Client: The target is UPF0122 protein H9728_03845 from Candidatus Borkfalkia.

Target sequence: MRTDEKNLEYLRLLDAYGGLLTGRQKDVCELYYMYDLSLTEIAEQKGISKQSVSDTLAKSRALMDEYEAKLRHVALNREADLKYSEMLTRTLRALENMKAAHPDLASEIDRIISLMQIGEEPHPVH

Starting minibinder: MSPEEIRRRIAEKRRQLAEVEAAARELGLEGVARVAGAQRRVFEILERHPRLHMDFPLLANVLEYIFRLAVREVERARRRRARQ

Consultant: All structures and binding outcomes here are predictions, with no experiment behind them.

Client: In the first step, does p.Ile45Arg hurt the binder's binding?

Consultant: Yes, it hurts predicted binding. Ile45, in the binder's second helix, rests against target Arg111 and Ile112, whereas the arginine variant has no reliable placement. It probably trades a snug hydrophobic contact for repulsion from Arg111. The starting design remains the current lead.

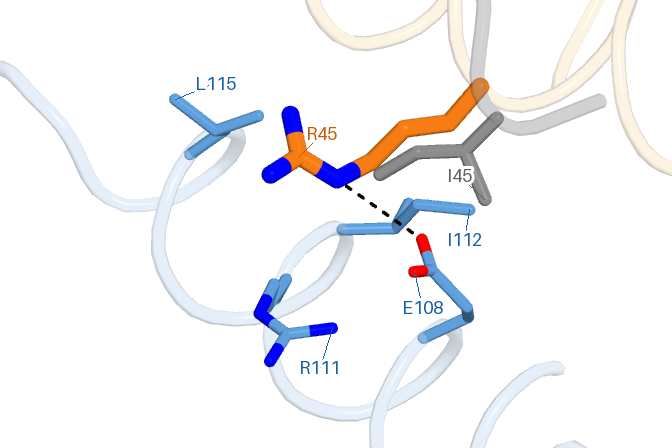
The p.Ile45Arg site, with the old side chain gray, the new one orange, and target Glu108, Arg111, Ile112 and Leu115 blue. Throughout, dashed lines are the polar contacts of just the one model drawn; the text follows the consensus of the predictions, so the two can differ.

Client: Would the p.Leu46Arg variant outcompete the current lead for the target?

Consultant: No, it is predicted to lose. Binder Leu46 only grazes target Ile112, and the variant's docking is uncertain, so contacts explain little. Perhaps leucine supports the binder's own helical packing, where a charge would be unwelcome.

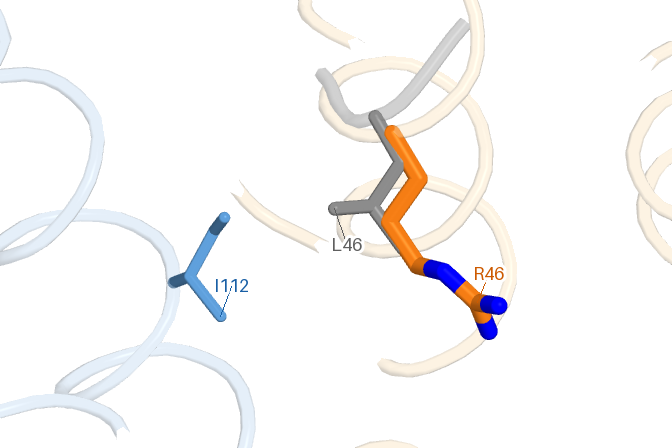
The p.Leu46Arg variant overlaid on the earlier pose, beside target Ile112.

Client: Does p.Arg48Lys weaken or strengthen the binder's association with the target?

Consultant: It does neither in the model. Binder Arg48 forms a salt bridge with target Glu108, while lysine finds no lasting partner. That bridge seems dispensable, as ion pairs exposed to water often are. The replacement is not kept.

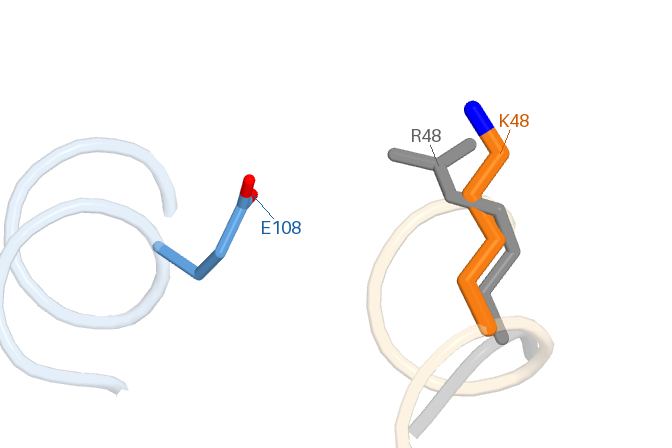
The p.Arg48Lys replacement near target Glu108.

Client: Does p.Ala38Leu weaken or strengthen binding?

Consultant: It weakens predicted binding. Ala38, on the binder's second helix, sits against target Leu115 and Ile118, and with leucine no convincing complex emerges. The patch is hydrophobic, but it may have room only for a small side chain. Alanine stays.

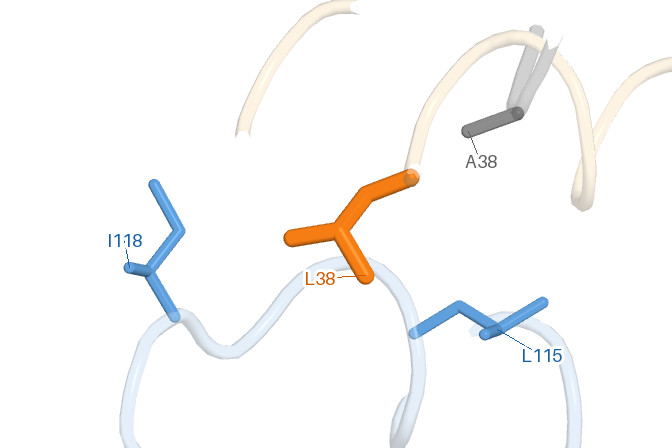
The p.Ala38Leu replacement with target Leu115 and Ile118.

Client: Does p.Arg51Gly + p.Leu58Tyr hurt binding?

Consultant: Yes, modelled binding suffers, and the binder's position becomes uncertain. In the current lead's third helix, Arg51 hydrogen-bonds to target His102 and pairs with Asp104, while binder Leu58 meets target Arg90 and Thr91. Glycine could loosen the helix as well as removing those polar links, and tyrosine could be too bulky. This step cannot separate the two effects.

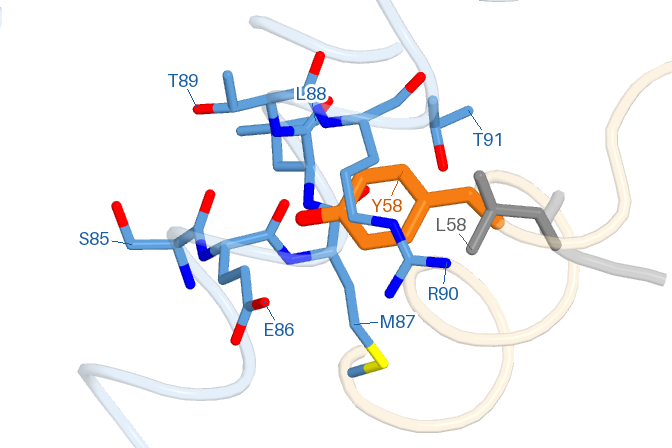
The p.Leu58Tyr replacement overlaid on the earlier pose, near target Met87, Arg90 and Thr91.

Client: Would p.Ile66Val outcompete the current lead?

Consultant: Plausibly not; the predictions put them level. Either side chain touches target Tyr84, so isoleucine's extra carbon seems to add little. Among the shifts elsewhere, binder Phe56 reaches target Ala94 and Leu95, and binder Arg51 loses its hydrogen bond to target His102. The current lead is unchanged.

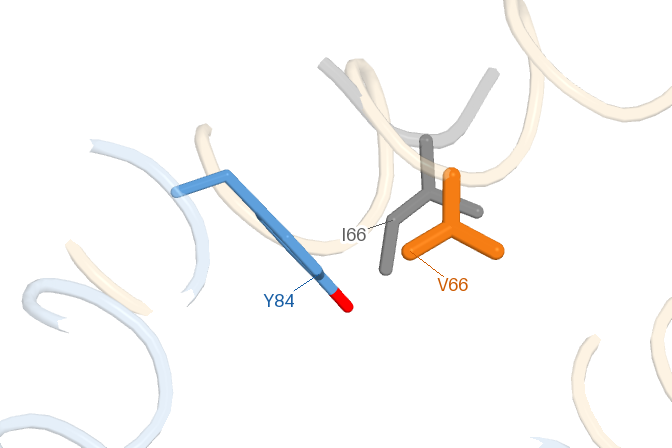
The p.Ile66Val replacement beside target Tyr84.

Client: Does p.Met54Pro + p.Tyr65Glu weaken or strengthen the association?

Consultant: Neither, as computed. Binder position 54 has no consistent target contact before or after. Binder Tyr65 lies against target Ala80 and Tyr84, whereas glutamate touches target Met87 instead. Nearby hydrophobic contacts also rearrange, which may offset the missing ring. Neither replacement is carried forward.

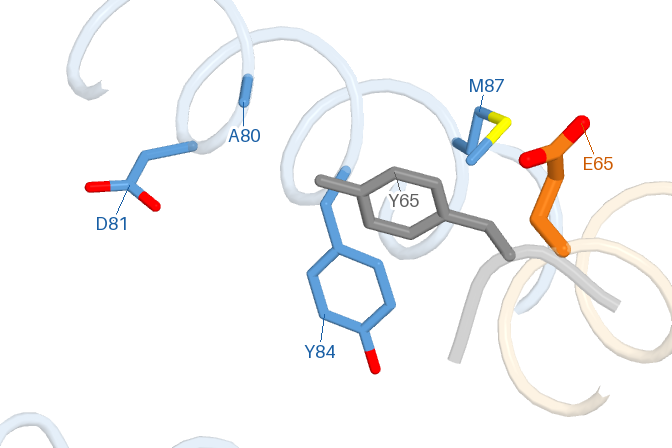
The p.Tyr65Glu replacement with target Ala80, Asp81, Tyr84 and Met87.

Client: Is binding weaker or stronger with p.Ala38Gln + p.Leu46Tyr?

Consultant: Weaker, by prediction. Binder Ala38 fits against target Leu115 and Ile118, and binder Leu46 skims target Ile112, but the variant cannot be placed with confidence. Crowding at 38 would agree with the earlier leucine result, though either replacement could be responsible.

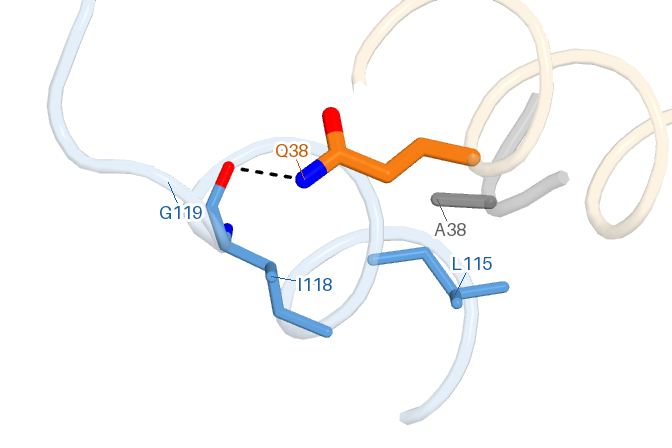
The p.Ala38Gln replacement near target Leu115, Ile118 and Gly119.

Client: Does p.Leu52Val hurt binding?

Consultant: Yes, it is expected to. Leu52, early in the binder's third helix, nestles among target Met98, Leu105 and Ile109. The valine variant has no dependable binding mode. Valine is shorter and less comfortable in a helix, so it may fail to fill that hydrophobic patch. Leucine stays.

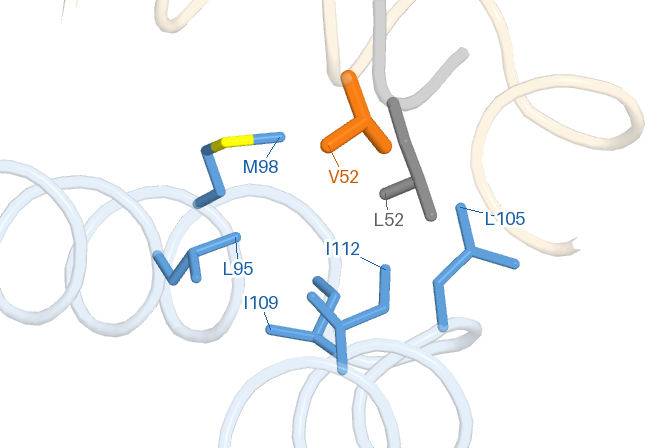
The p.Leu52Val variant overlaid on the earlier pose, near target Met98, Leu105 and Ile109.

Client: Would p.Ile45Lys outcompete the current lead?

Consultant: No, it is predicted to lose by a wide margin. Binder Ile45 covers target Arg111 and Ile112, and with lysine the model settles on no trustworthy arrangement. Both positive residues tried here fare badly, suggesting that this spot needs nonpolar packing without a like charge beside the target's arginine.

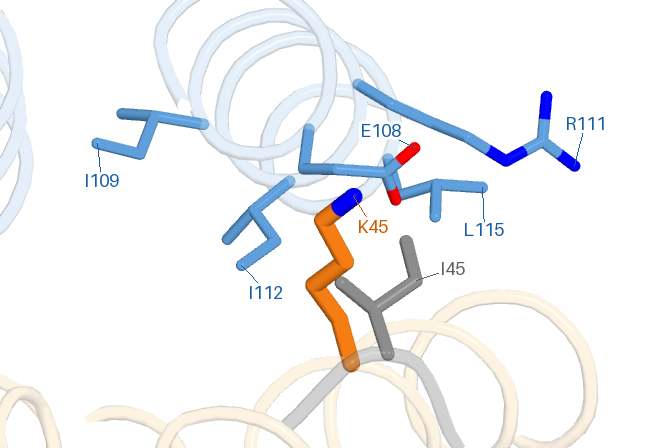
The p.Ile45Lys variant overlaid on the earlier pose, near target Glu108, Arg111 and Ile112.

Client: Does p.Arg41Trp weaken or strengthen the association?

Consultant: It weakens the modelled association. Binder Arg41 leans on target Leu115, close to the like charge of target Arg111. Tryptophan removes that charge pairing, yet leaves the docking unresolved. Its rigid ring may not fit where a flexible chain does. The starting design is still the current lead.

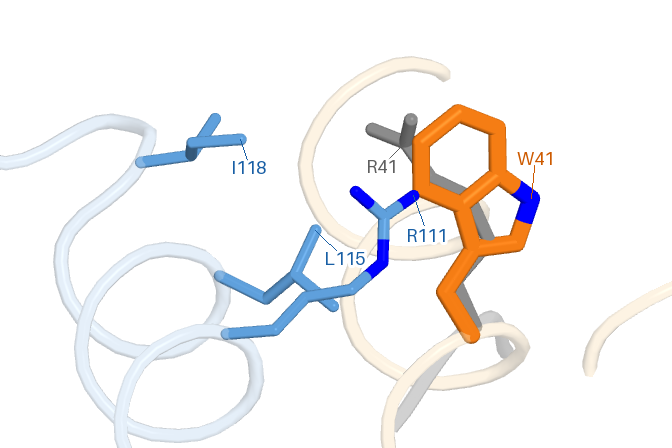
The p.Arg41Trp variant overlaid on the earlier pose, with target Arg111, Leu115 and Ile118.

Client: Does p.Gly31Arg weaken or strengthen binding?

Consultant: It strengthens predicted binding. Gly31, in the binder's second helix, has no regular partner, while arginine hydrogen-bonds to the backbone of Gly119 in a target loop. Its reach probably extends the interface, and replacing glycine may also steady the helix. This variant becomes the current lead.

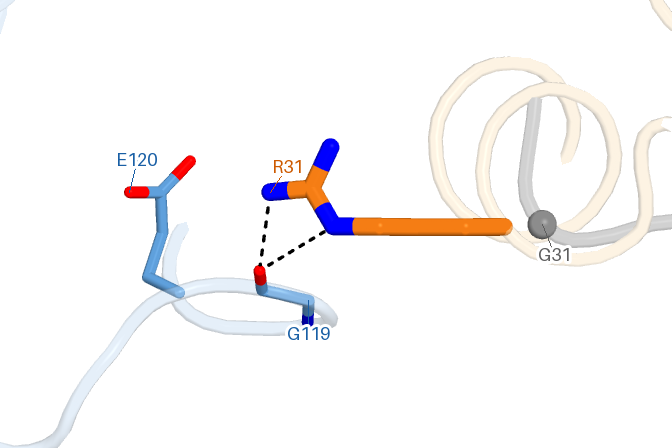
The p.Gly31Arg replacement near target Gly119 and Glu120.

Client: On that background, does p.Asp55Leu hurt binding?

Consultant: No, it helps greatly in the prediction. Asp55, in the binder's third helix, makes no stable target contact, but leucine settles against target Leu95. Binder Leu59 also gains target Ile112. Some contacts go, including the salt bridge from binder Arg48 to target Glu108. The likely benefit is that a charge, costly to bury beside a hydrophobic surface, gives way to a matching nonpolar group. Leu55 joins Arg31 in the current lead.

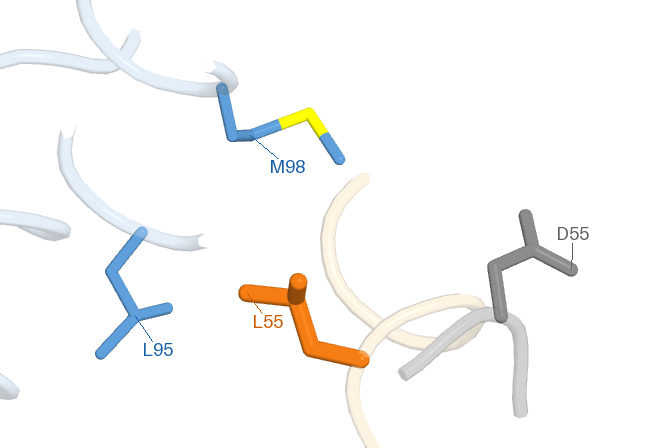
The p.Asp55Leu replacement with target Leu95 and Met98, the old binder overlaid on the new pose.

Client: Would p.Arg41Lys + p.His49Tyr outcompete the current lead?

Consultant: Plausibly not; they look evenly matched in the model. Binder Lys41 keeps arginine's contact with target Leu115. In the binder's loop, Tyr49 touches target Glu108 as histidine does and adds a hydrogen bond to it. That bond may merely replace one to water. The pair is not kept.

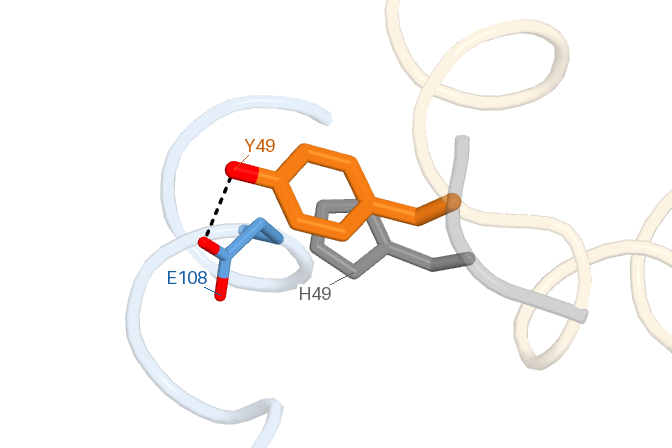
The p.His49Tyr replacement beside target Glu108.

Client: Does p.His49Asp + p.Ile66Pro weaken or strengthen the association?

Consultant: It strengthens the computed association, though the contacts do not explain why. Binder Asp49 exchanges histidine's packing against target Glu108 for a like charge near it, and binder Pro66 touches target Tyr84 as isoleucine does. Binder Leu52 shifts from target Ile109 to Glu108. This step credits neither replacement alone, and both enter the current lead.

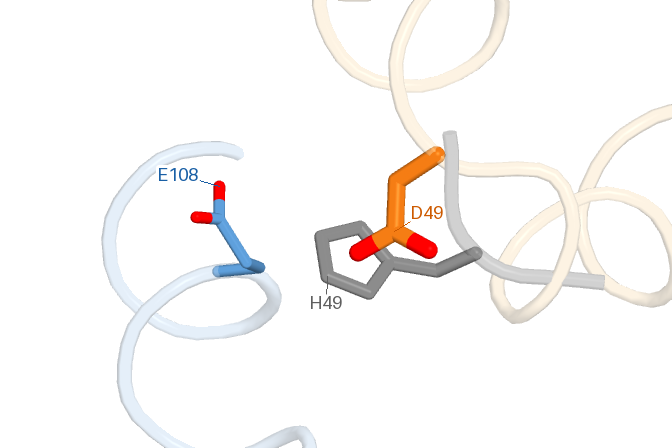
The p.His49Asp replacement beside target Glu108.

Client: Does p.Val42Leu weaken or strengthen binding?

Consultant: Neither; predicted binding is steady. Binder Val42 contacts target Ile112 and Leu115, and leucine reaches Met116 too. Binder Leu46 gains packing against target Ile112, but binder Ala38 loses target Leu115. The extra bulk seems to redistribute contact without improving the fit, so valine stays.

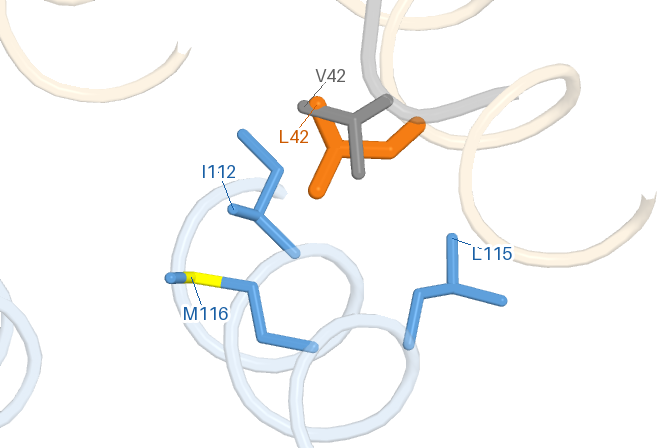
The p.Val42Leu replacement with target Ile112, Leu115 and Met116.

Client: Does p.Pro66Val hurt binding?

Consultant: Yes, it hurts modelled binding, so proline stays. Both residues touch target Tyr84, but with valine, binder Tyr65 loses its hydrogen bond to target Asp81, and binder Arg51 its salt bridge to target Asp104, despite some new packing elsewhere. Since valine and isoleucine look equivalent in the earlier step, proline may help by shaping the backbone and positioning other residues.

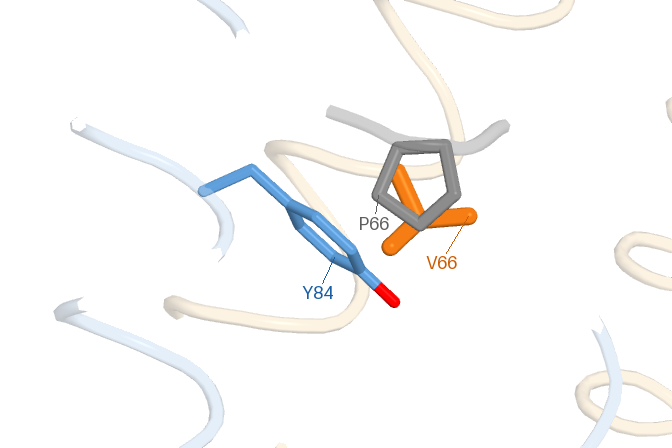
The p.Pro66Val replacement beside target Tyr84.

Client: Which design comes out best overall?

Consultant: The one carrying p.Gly31Arg + p.His49Asp + p.Asp55Leu + p.Ile66Pro. It is predicted to bind far better than the start, and its interface is modelled with confidence.

Its sequence: MSPEEIRRRIAEKRRQLAEVEAAARELGLERVARVAGAQRRVFEILERDPRLHMLFPLLANVLEYPFRLAVREVERARRRRARQ

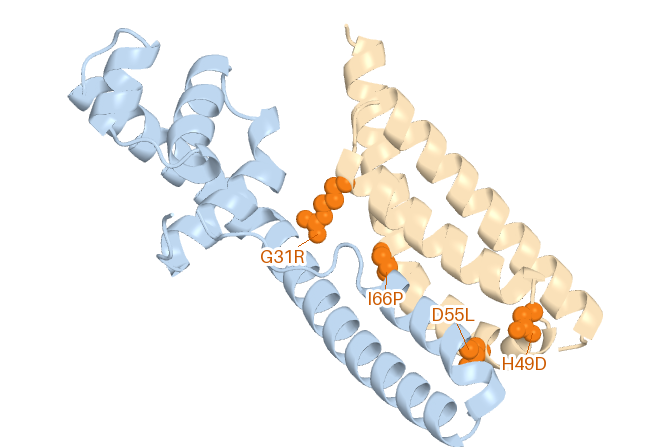
The whole final complex, with the target pale blue, the binder pale orange and side chains that differ from the start as orange spheres.

Client: What does this target want from a binder?

Consultant: The predictions favor a hydrophobic face spread over two helices. On the binder's second helix, that means small Ala38 against target Leu115 and Ile118, valine or leucine at 42, and Ile45 over target Ile112. On the third, it means leucines at 52, 55 and 59, facing target Leu105, Leu95 and Met116 respectively, with binder Val62 and Pro66 against target Tyr84. Leucine in place of aspartate at 55 brings the largest predicted gain.

Around that face, the predictions favor binder Arg31 reaching the target backbone, and the best design retains polar links from its Arg51 and Tyr65, although the tyrosine appears replaceable. They disfavor positive charge at binder position 45, arginine at 46, bulk at 38, tryptophan at 41 and shortening Leu52 to valine. An extra hydrogen bond or salt bridge does not by itself ensure stronger predicted binding.